# A helical minibinder against a Paenibacillus DNA-binding protein

The starting design was a 77-residue helical minibinder set against a DNA-binding protein from Paenibacillus, possibly a single domain of it. Every structure and every change in binding described here came from computation, and none was checked by measurement.

Target sequence: MSTELDTYTEENQVNNSTYIDEMVKALEAYPPLLDVKHIMEILMVGENVAYQEMKSGKFPVMKVGKLMRVAKPFFAKYIIESSCGTE

Starting design: SDKVDEFLKAVKEENEEELFKIAEEAAKKREEFEKFKKEVEREMKKRDLSKFSRMMAEAVLAYAEELLAAAEEDDSD

The two are predicted to dock like this:
Amino acid sequence: MSTELDTYTEENQVNNSTYIDEMVKALEAYPPLLDVKHIMEILMVGENVAYQEMKSGKFPVMKVGKLMRVAKPFFAKYIIESSCGTE
Amino acid sequence: SDKVDEFLKAVKEENEEELFKIAEEAAKKREEFEKFKKEVEREMKKRDLSKFSRMMAEAVLAYAEELLAAAEEDDSD
């Protein structure tokens, strides 16, 4: 064995920005600005729950009249922070 | 140019209040918005921005455009 340093203890330089990029790619089919129907689909929840999530203050929400919108990058970050890192 | 710098700084800082404020100011006149959007897109090609920052800028510009569209309609339900 001429090589003592193997990859078994070396992480492959994965960091949070990589996870965010992968989540954004997974949401590529969605527009940059998400509406409540998009939140329902992504979180797999009903309309009432989606509205409650958007009003919760867990991520920034923009308003167009009575309509609520979420910037896709903020929402992707929220999902990753909520569900990533543990089995 | 100065407004573009302020916008992209707010994007990198993820300063939601400033982003919303800038979007609402940009959304007042269609011609001014289109000029602002073009300048932002040009600067984003010149700067070394993360994918996260680029998509944030796109999302806020889309928000401003929706504000303009809503202002041009009576009912934006």

The binder laid its helix 4 across a largely nonpolar surface. At one end, binder Phe52, Met55 and Met56 gathered around target Pro73. In the middle, binder Ala59 and Ala62 sat against target Pro32, Ala71 and Leu33. Further along, binder Tyr63 rested on target Leu33, Met62 and Val64 and hydrogen-bonded to the backbone of target Lys63, while binder Glu66 and Leu67 also met Val64. From helix 2, binder Glu16 and Phe20 covered target Pro60, Val61 and Met62. Salt bridges joined binder Glu14 to target Lys77 and binder Glu66 to target Arg69.

Each candidate carried edits to the working design, the best binder up to that point, and was compared with it. The working design changed only when a candidate improved on it.

## Helix 4 and binder position 20

With Glu58Ser, the predicted affinity of the working design was retained. The glutamate in helix 4 had only grazed target Pro32, whereas the serine settled against it. Neither the charge nor the closer contact seemed to matter much here.

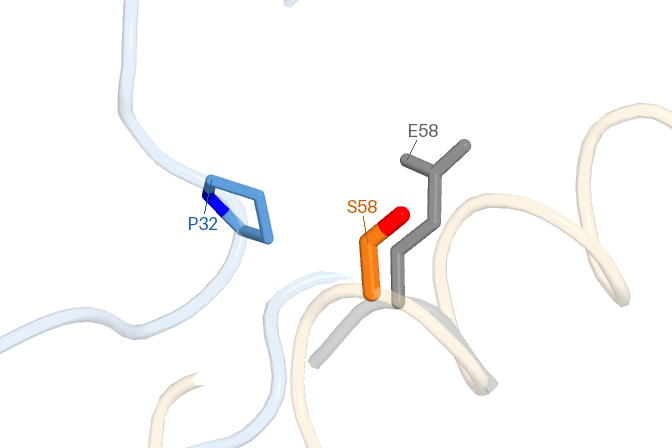
Glu58Ser beside target Pro32, with the old side chain in gray, the new one in orange and the target in blue. Only one of the repeated predictions is pictured each time, with dashes for its possible hydrogen bonds; the text goes by what most predictions agree on, which may be fewer bonds.

Phe20Lys modified helix 2, and the modelled affinity fell sharply. The phenylalanine had lain on target Val61 and Met62; with lysine, the binder could not be placed reliably. Exchanging a flat nonpolar ring for a flexible, charged chain probably removed an important hydrophobic anchor.

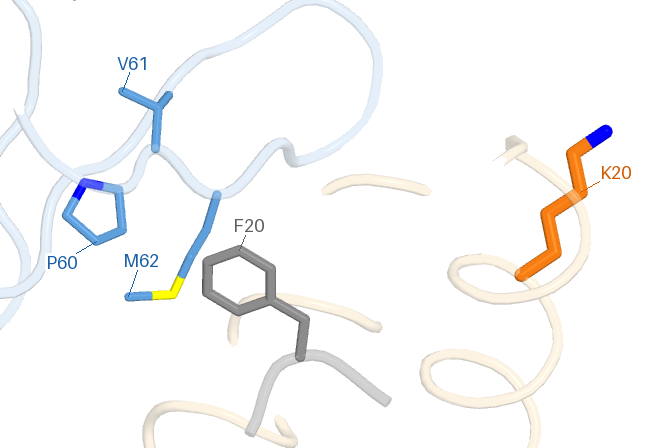
Phe20Lys, laid onto the earlier design's pose, with target Pro60, Val61 and Met62.

In the mutant Ala62Pro, computed binding was greatly diminished. The alanine had fitted against target Leu33, and the candidate had no dependable pose. Proline lacks the amide hydrogen that a helix needs, so it likely distorted helix 4 in the middle of its binding face.

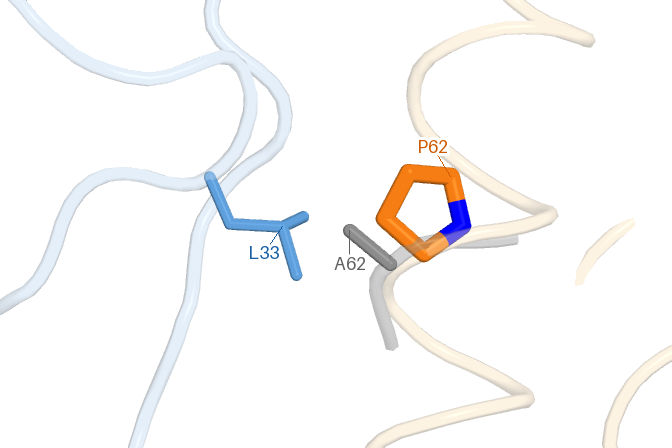
Ala62Pro beside target Leu33.

Glu66Leu left the predicted affinity about where it was. The leucine kept the contact with target Val64 but gave up both target Leu33 and the salt bridge to target Arg69. That ion pair may have been worth little, as is common where water competes for the charges.

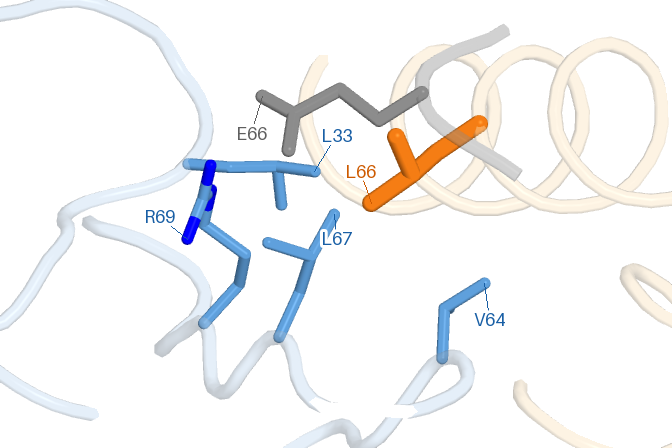
Glu66Leu among target Leu33, Val64, Leu67 and Arg69.

Through Phe20Asp, the expected affinity dropped steeply. The ring's contacts with target Val61 and Met62 again gave way to an uncertain placement of the binder. Since both signs of charge had fared alike, the likely problem was putting a charged group where a nonpolar ring had been.

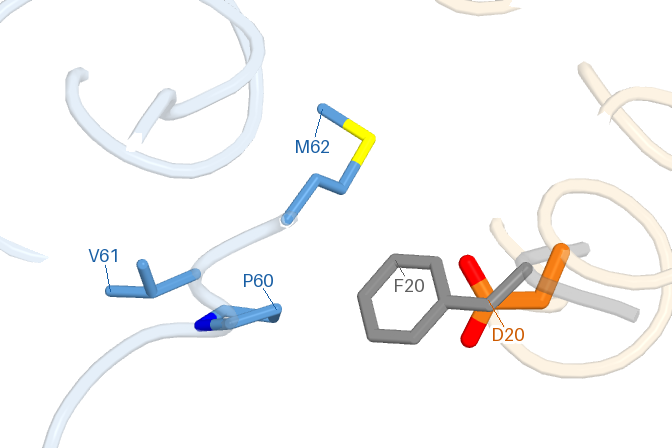
Phe20Asp with target Pro60, Val61 and Met62.

The mutant Leu67Glu showed diminished binding in the model. Leucine had nestled against target Val64, while glutamate only brushed that residue and target Lys63. The nearby lysine apparently offered no compensation for the lost hydrophobic contact.

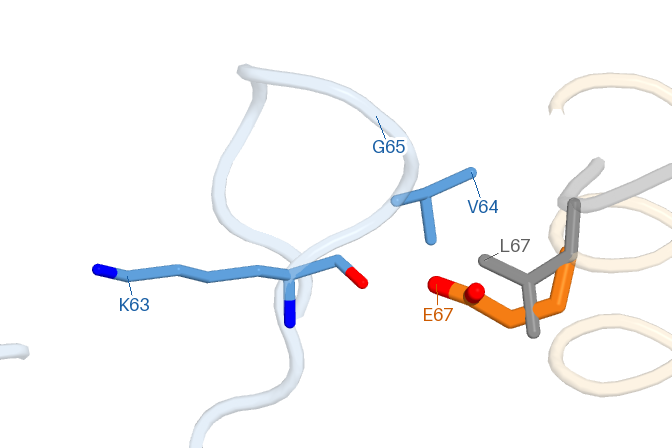
Leu67Glu near target Lys63, Val64 and Gly65.

## The binder's C-terminus

For Asp77Val, predicted affinity stayed level with the working design. Neither side chain at the binder's last position made lasting contact with the target, so the new nonpolar surface had nothing to cover.

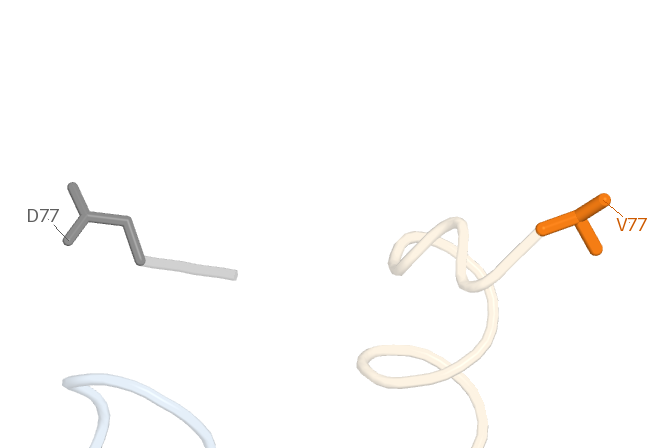
Asp77Val, with the old binder laid onto the new pose and no target residue close enough to draw.

Ser76Ile changed the end of helix 4, and modelled affinity held steady. Isoleucine, like serine, stayed clear of the target, which suggested that this position also lay beyond the interface.

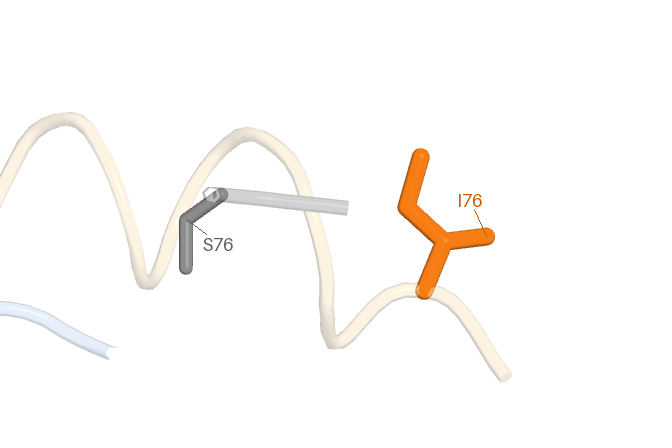
Ser76Ile, with the old binder laid onto the new pose and no target residue within drawing range.

## The surface around target Pro32, Pro60 and Pro73

In the mutant Ala59Gly, computed binding weakened. The alanine methyl group had sat snugly on target Pro32 and Ala71, whereas glycine only skimmed them and target Leu33. The edit probably left a small gap, and glycine's flexibility may also have made the helix less stable.

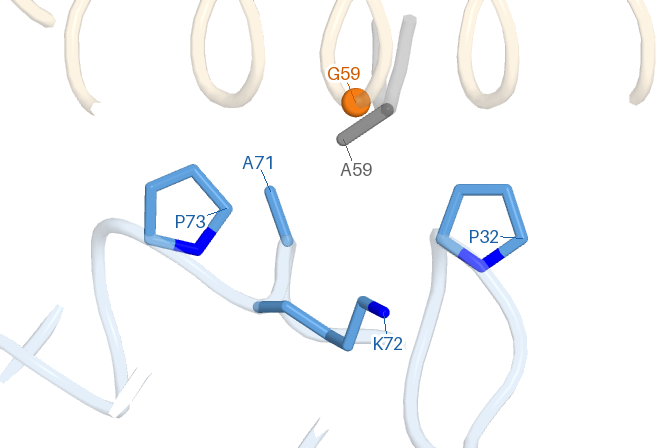
Ala59Gly facing target Pro32, Ala71, Lys72 and Pro73.

With Glu16Val, predicted affinity was maintained. Valine kept the glutamate's contact with target Pro60 and also reached target Phe74. A nonpolar side chain suited those neighbors chemically, but the added contact was not enough for the candidate to be carried forward.

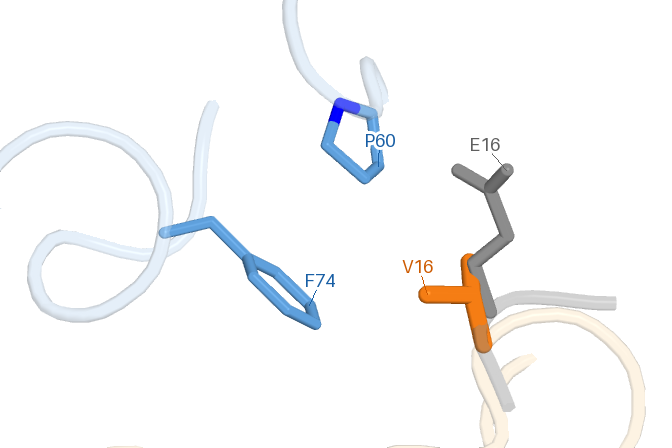
Glu16Val with target Pro60 and Phe74.

When Glu16Trp/Phe52Met modified the binder, its expected affinity fell. Tryptophan met target Pro60, as glutamate had. At position 52, phenylalanine had lain against target Pro73 and Lys77, while methionine touched target Pro73 and Ile20. Further along helix 4, binder Tyr63 and Glu66 both lost target Leu33. The helix may have shifted, but the loss could not be assigned to either edit alone.

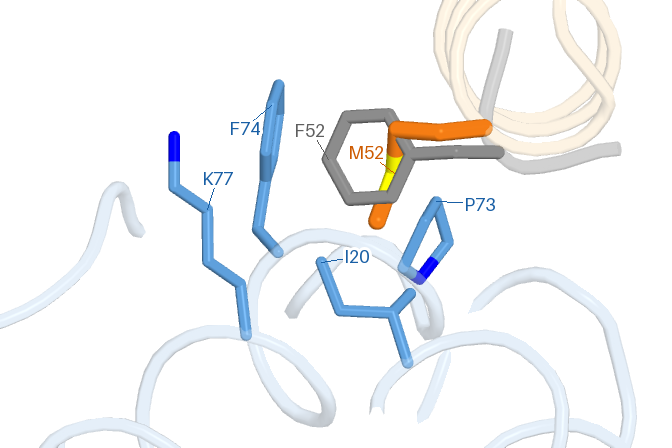
Phe52Met among target Ile20, Pro73, Phe74 and Lys77.

The mutant Phe20Arg/Ser76Ala had reduced binding by prediction. The binder took a different pose, with arginine making no stable contact in place of the ring on target Val61 and Met62. Position 76 remained away from the target. Given the earlier results at both positions, the charged arginine was the likelier cause.

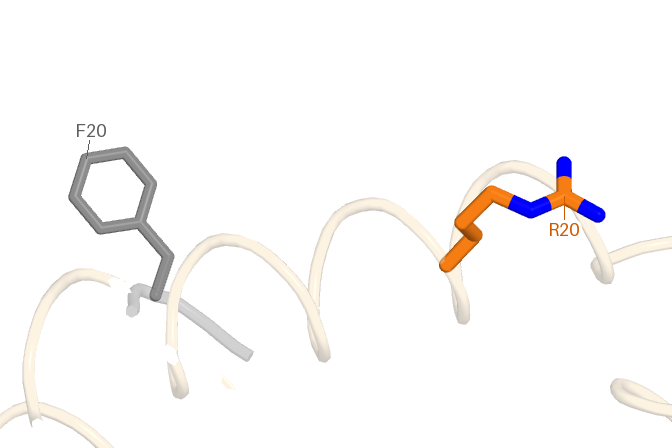
Phe20Arg, with the old binder laid onto the new pose and no target residue near enough to show.

Under Glu14Leu/Met55His, computed affinity was essentially unchanged. Leucine gave up the glutamate's contact with target Phe74 and its salt bridge to target Lys77. Histidine met target Val24, where methionine had touched target Lys72 and Pro73, and binder Lys51 came close to the like-charged target Lys25. The contacts did not explain why so much change cost so little.

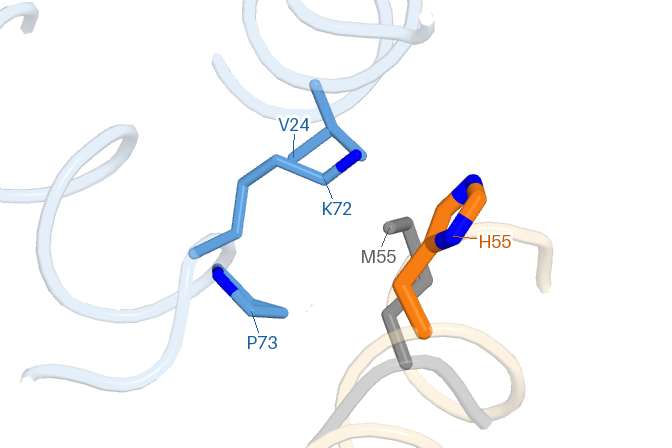
Met55His with target Val24, Lys72 and Pro73.

Glu16Ser/Phe20Tyr altered helix 2, and predicted affinity held about level. Serine kept target Pro60 and added target Phe74. Tyrosine preserved the phenylalanine's contacts with target Val61 and Met62, lay against Pro60 too, and hydrogen-bonded to the backbone of Pro60 and Val61. Unlike the charged replacements, it kept a neutral aromatic ring, which was probably what this patch required. The hydrogen bonding brought the pair no net gain, perhaps because it merely replaced bonds to water.

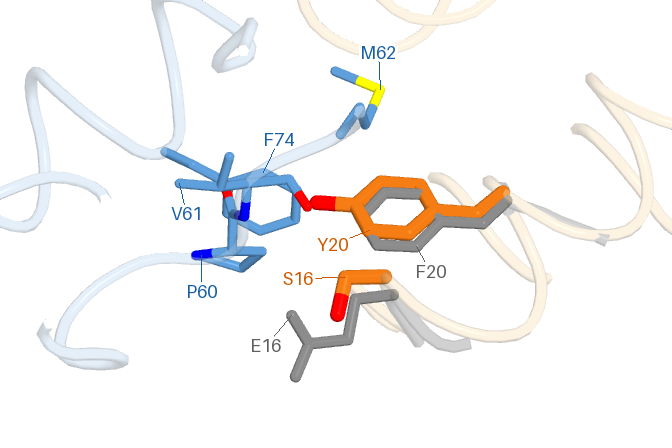
Phe20Tyr and Glu16Ser with target Pro60, Val61, Met62 and Phe74.

In the mutant Glu58Lys/Asp77Asn, modelled binding was preserved. Lysine leaned on target Pro32 more fully than glutamate had, binder Met55 also reached that proline, and position 77 stayed out of contact. Position 58 had now accepted negative, neutral and positive side chains, as might be expected at an exposed edge. The starting design was still the working design.

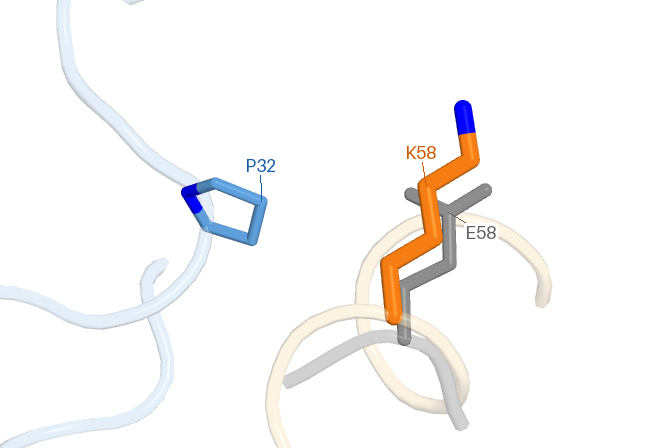
Glu58Lys beside target Pro32.

## Around target Val64 and Phe74

With Glu16Pro/Ala70Tyr, predicted affinity improved, and this candidate became the working design. Proline kept target Pro60 and added target Phe74, which binder Leu19 now touched as well. Near the start of helix 2, proline was probably easier to accommodate than it had been in the middle of helix 4. At position 70, alanine had scarcely reached target Val64, whereas tyrosine spread over Val64 and Gly65. Glycine leaves the backbone exposed, offering a flat surface for a ring. Either edit, or both, could have supplied the gain, since neither was tried alone.

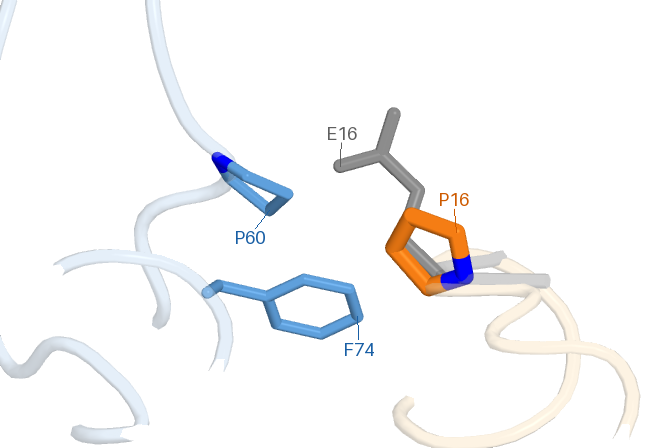
Glu16Pro against target Pro60 and Phe74.

Glu14Gln was made on this new background, and the expected affinity held steady. The salt bridge to target Lys77 became a hydrogen bond to the same residue. A neutral polar partner appeared to serve about as well as a charged one, and the working design kept Glu14.

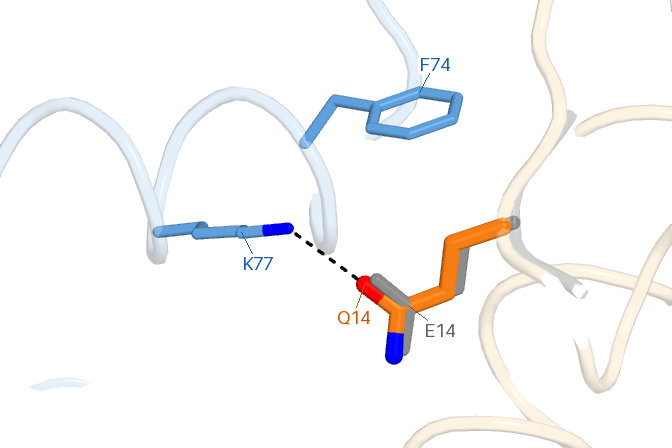
Glu14Gln near target Phe74 and Lys77.

In the mutant Val60Tyr, computed binding was enhanced, and the edit was carried forward. Valine had made no lasting contact with the target, but tyrosine extended from helix 4 to target Met62, Ala71 and Phe74. Binder Glu14 regained contact with Phe74, while binder Phe20 lost a contact that it had with target Pro60 in the preceding working design. The larger ring probably filled a nonpolar space that valine was too short to reach. As a lone edit, it could be credited with the gain.

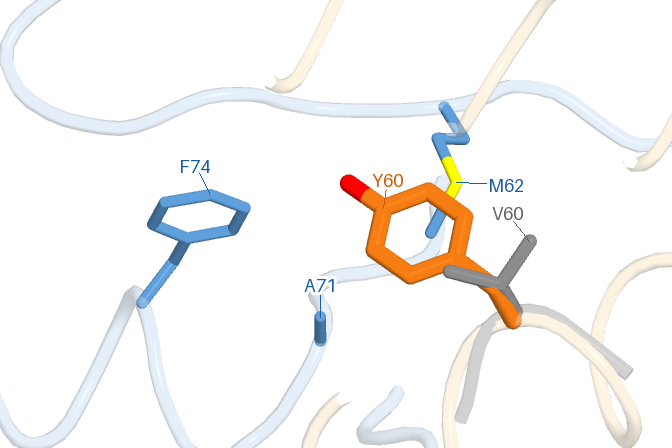
Val60Tyr among target Met62, Ala71 and Phe74.

## What this target wants from a binder

The best design overall was Glu16Pro/Val60Tyr/Ala70Tyr. Its predicted binding was far better than that of the starting design, and its interface was modelled with confidence.

Final design: SDKVDEFLKAVKEENPEELFKIAEEAAKKREEFEKFKKEVEREMKKRDLSKFSRMMAEAYLAYAEELLAYAEEDDSD

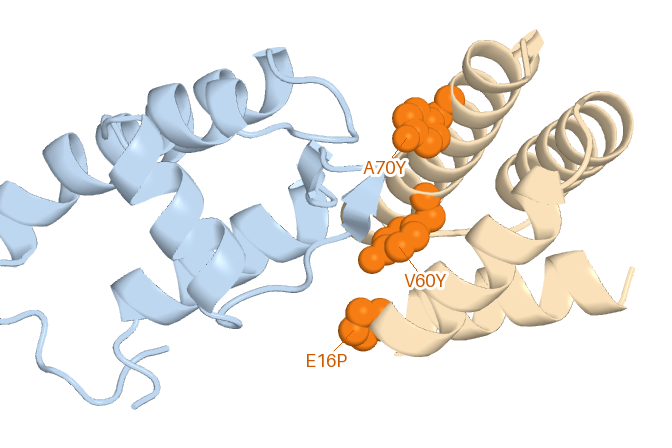
The whole final complex, with the target in pale blue, the binder in pale orange and the side chains that differ from the start as orange spheres.

The predictions favored broad, close coverage of the target's nonpolar surface. That meant a neutral aromatic ring at binder position 20, on target Met62, and tyrosine at binder position 60, reaching target Met62, Ala71 and Phe74. Along helix 4, they favored alanine over glycine at 59, alanine over proline at 62, and leucine over glutamate at 67, against target Val64. Binder Pro16 and Tyr70 were favored as a pair, extending coverage to target Phe74 and Gly65. Binder Met56 and Tyr63 lay within the interface but were never edited, and Phe52 was changed only alongside another residue, so their individual needs remained open.

The salt bridges from binder positions 14 and 66 appeared dispensable when removed separately, and positions 58, 76 and 77 tolerated varied side chains. What the predictions argued against was charge at binder position 20 or 67, and glycine or proline in the middle of the binding helix.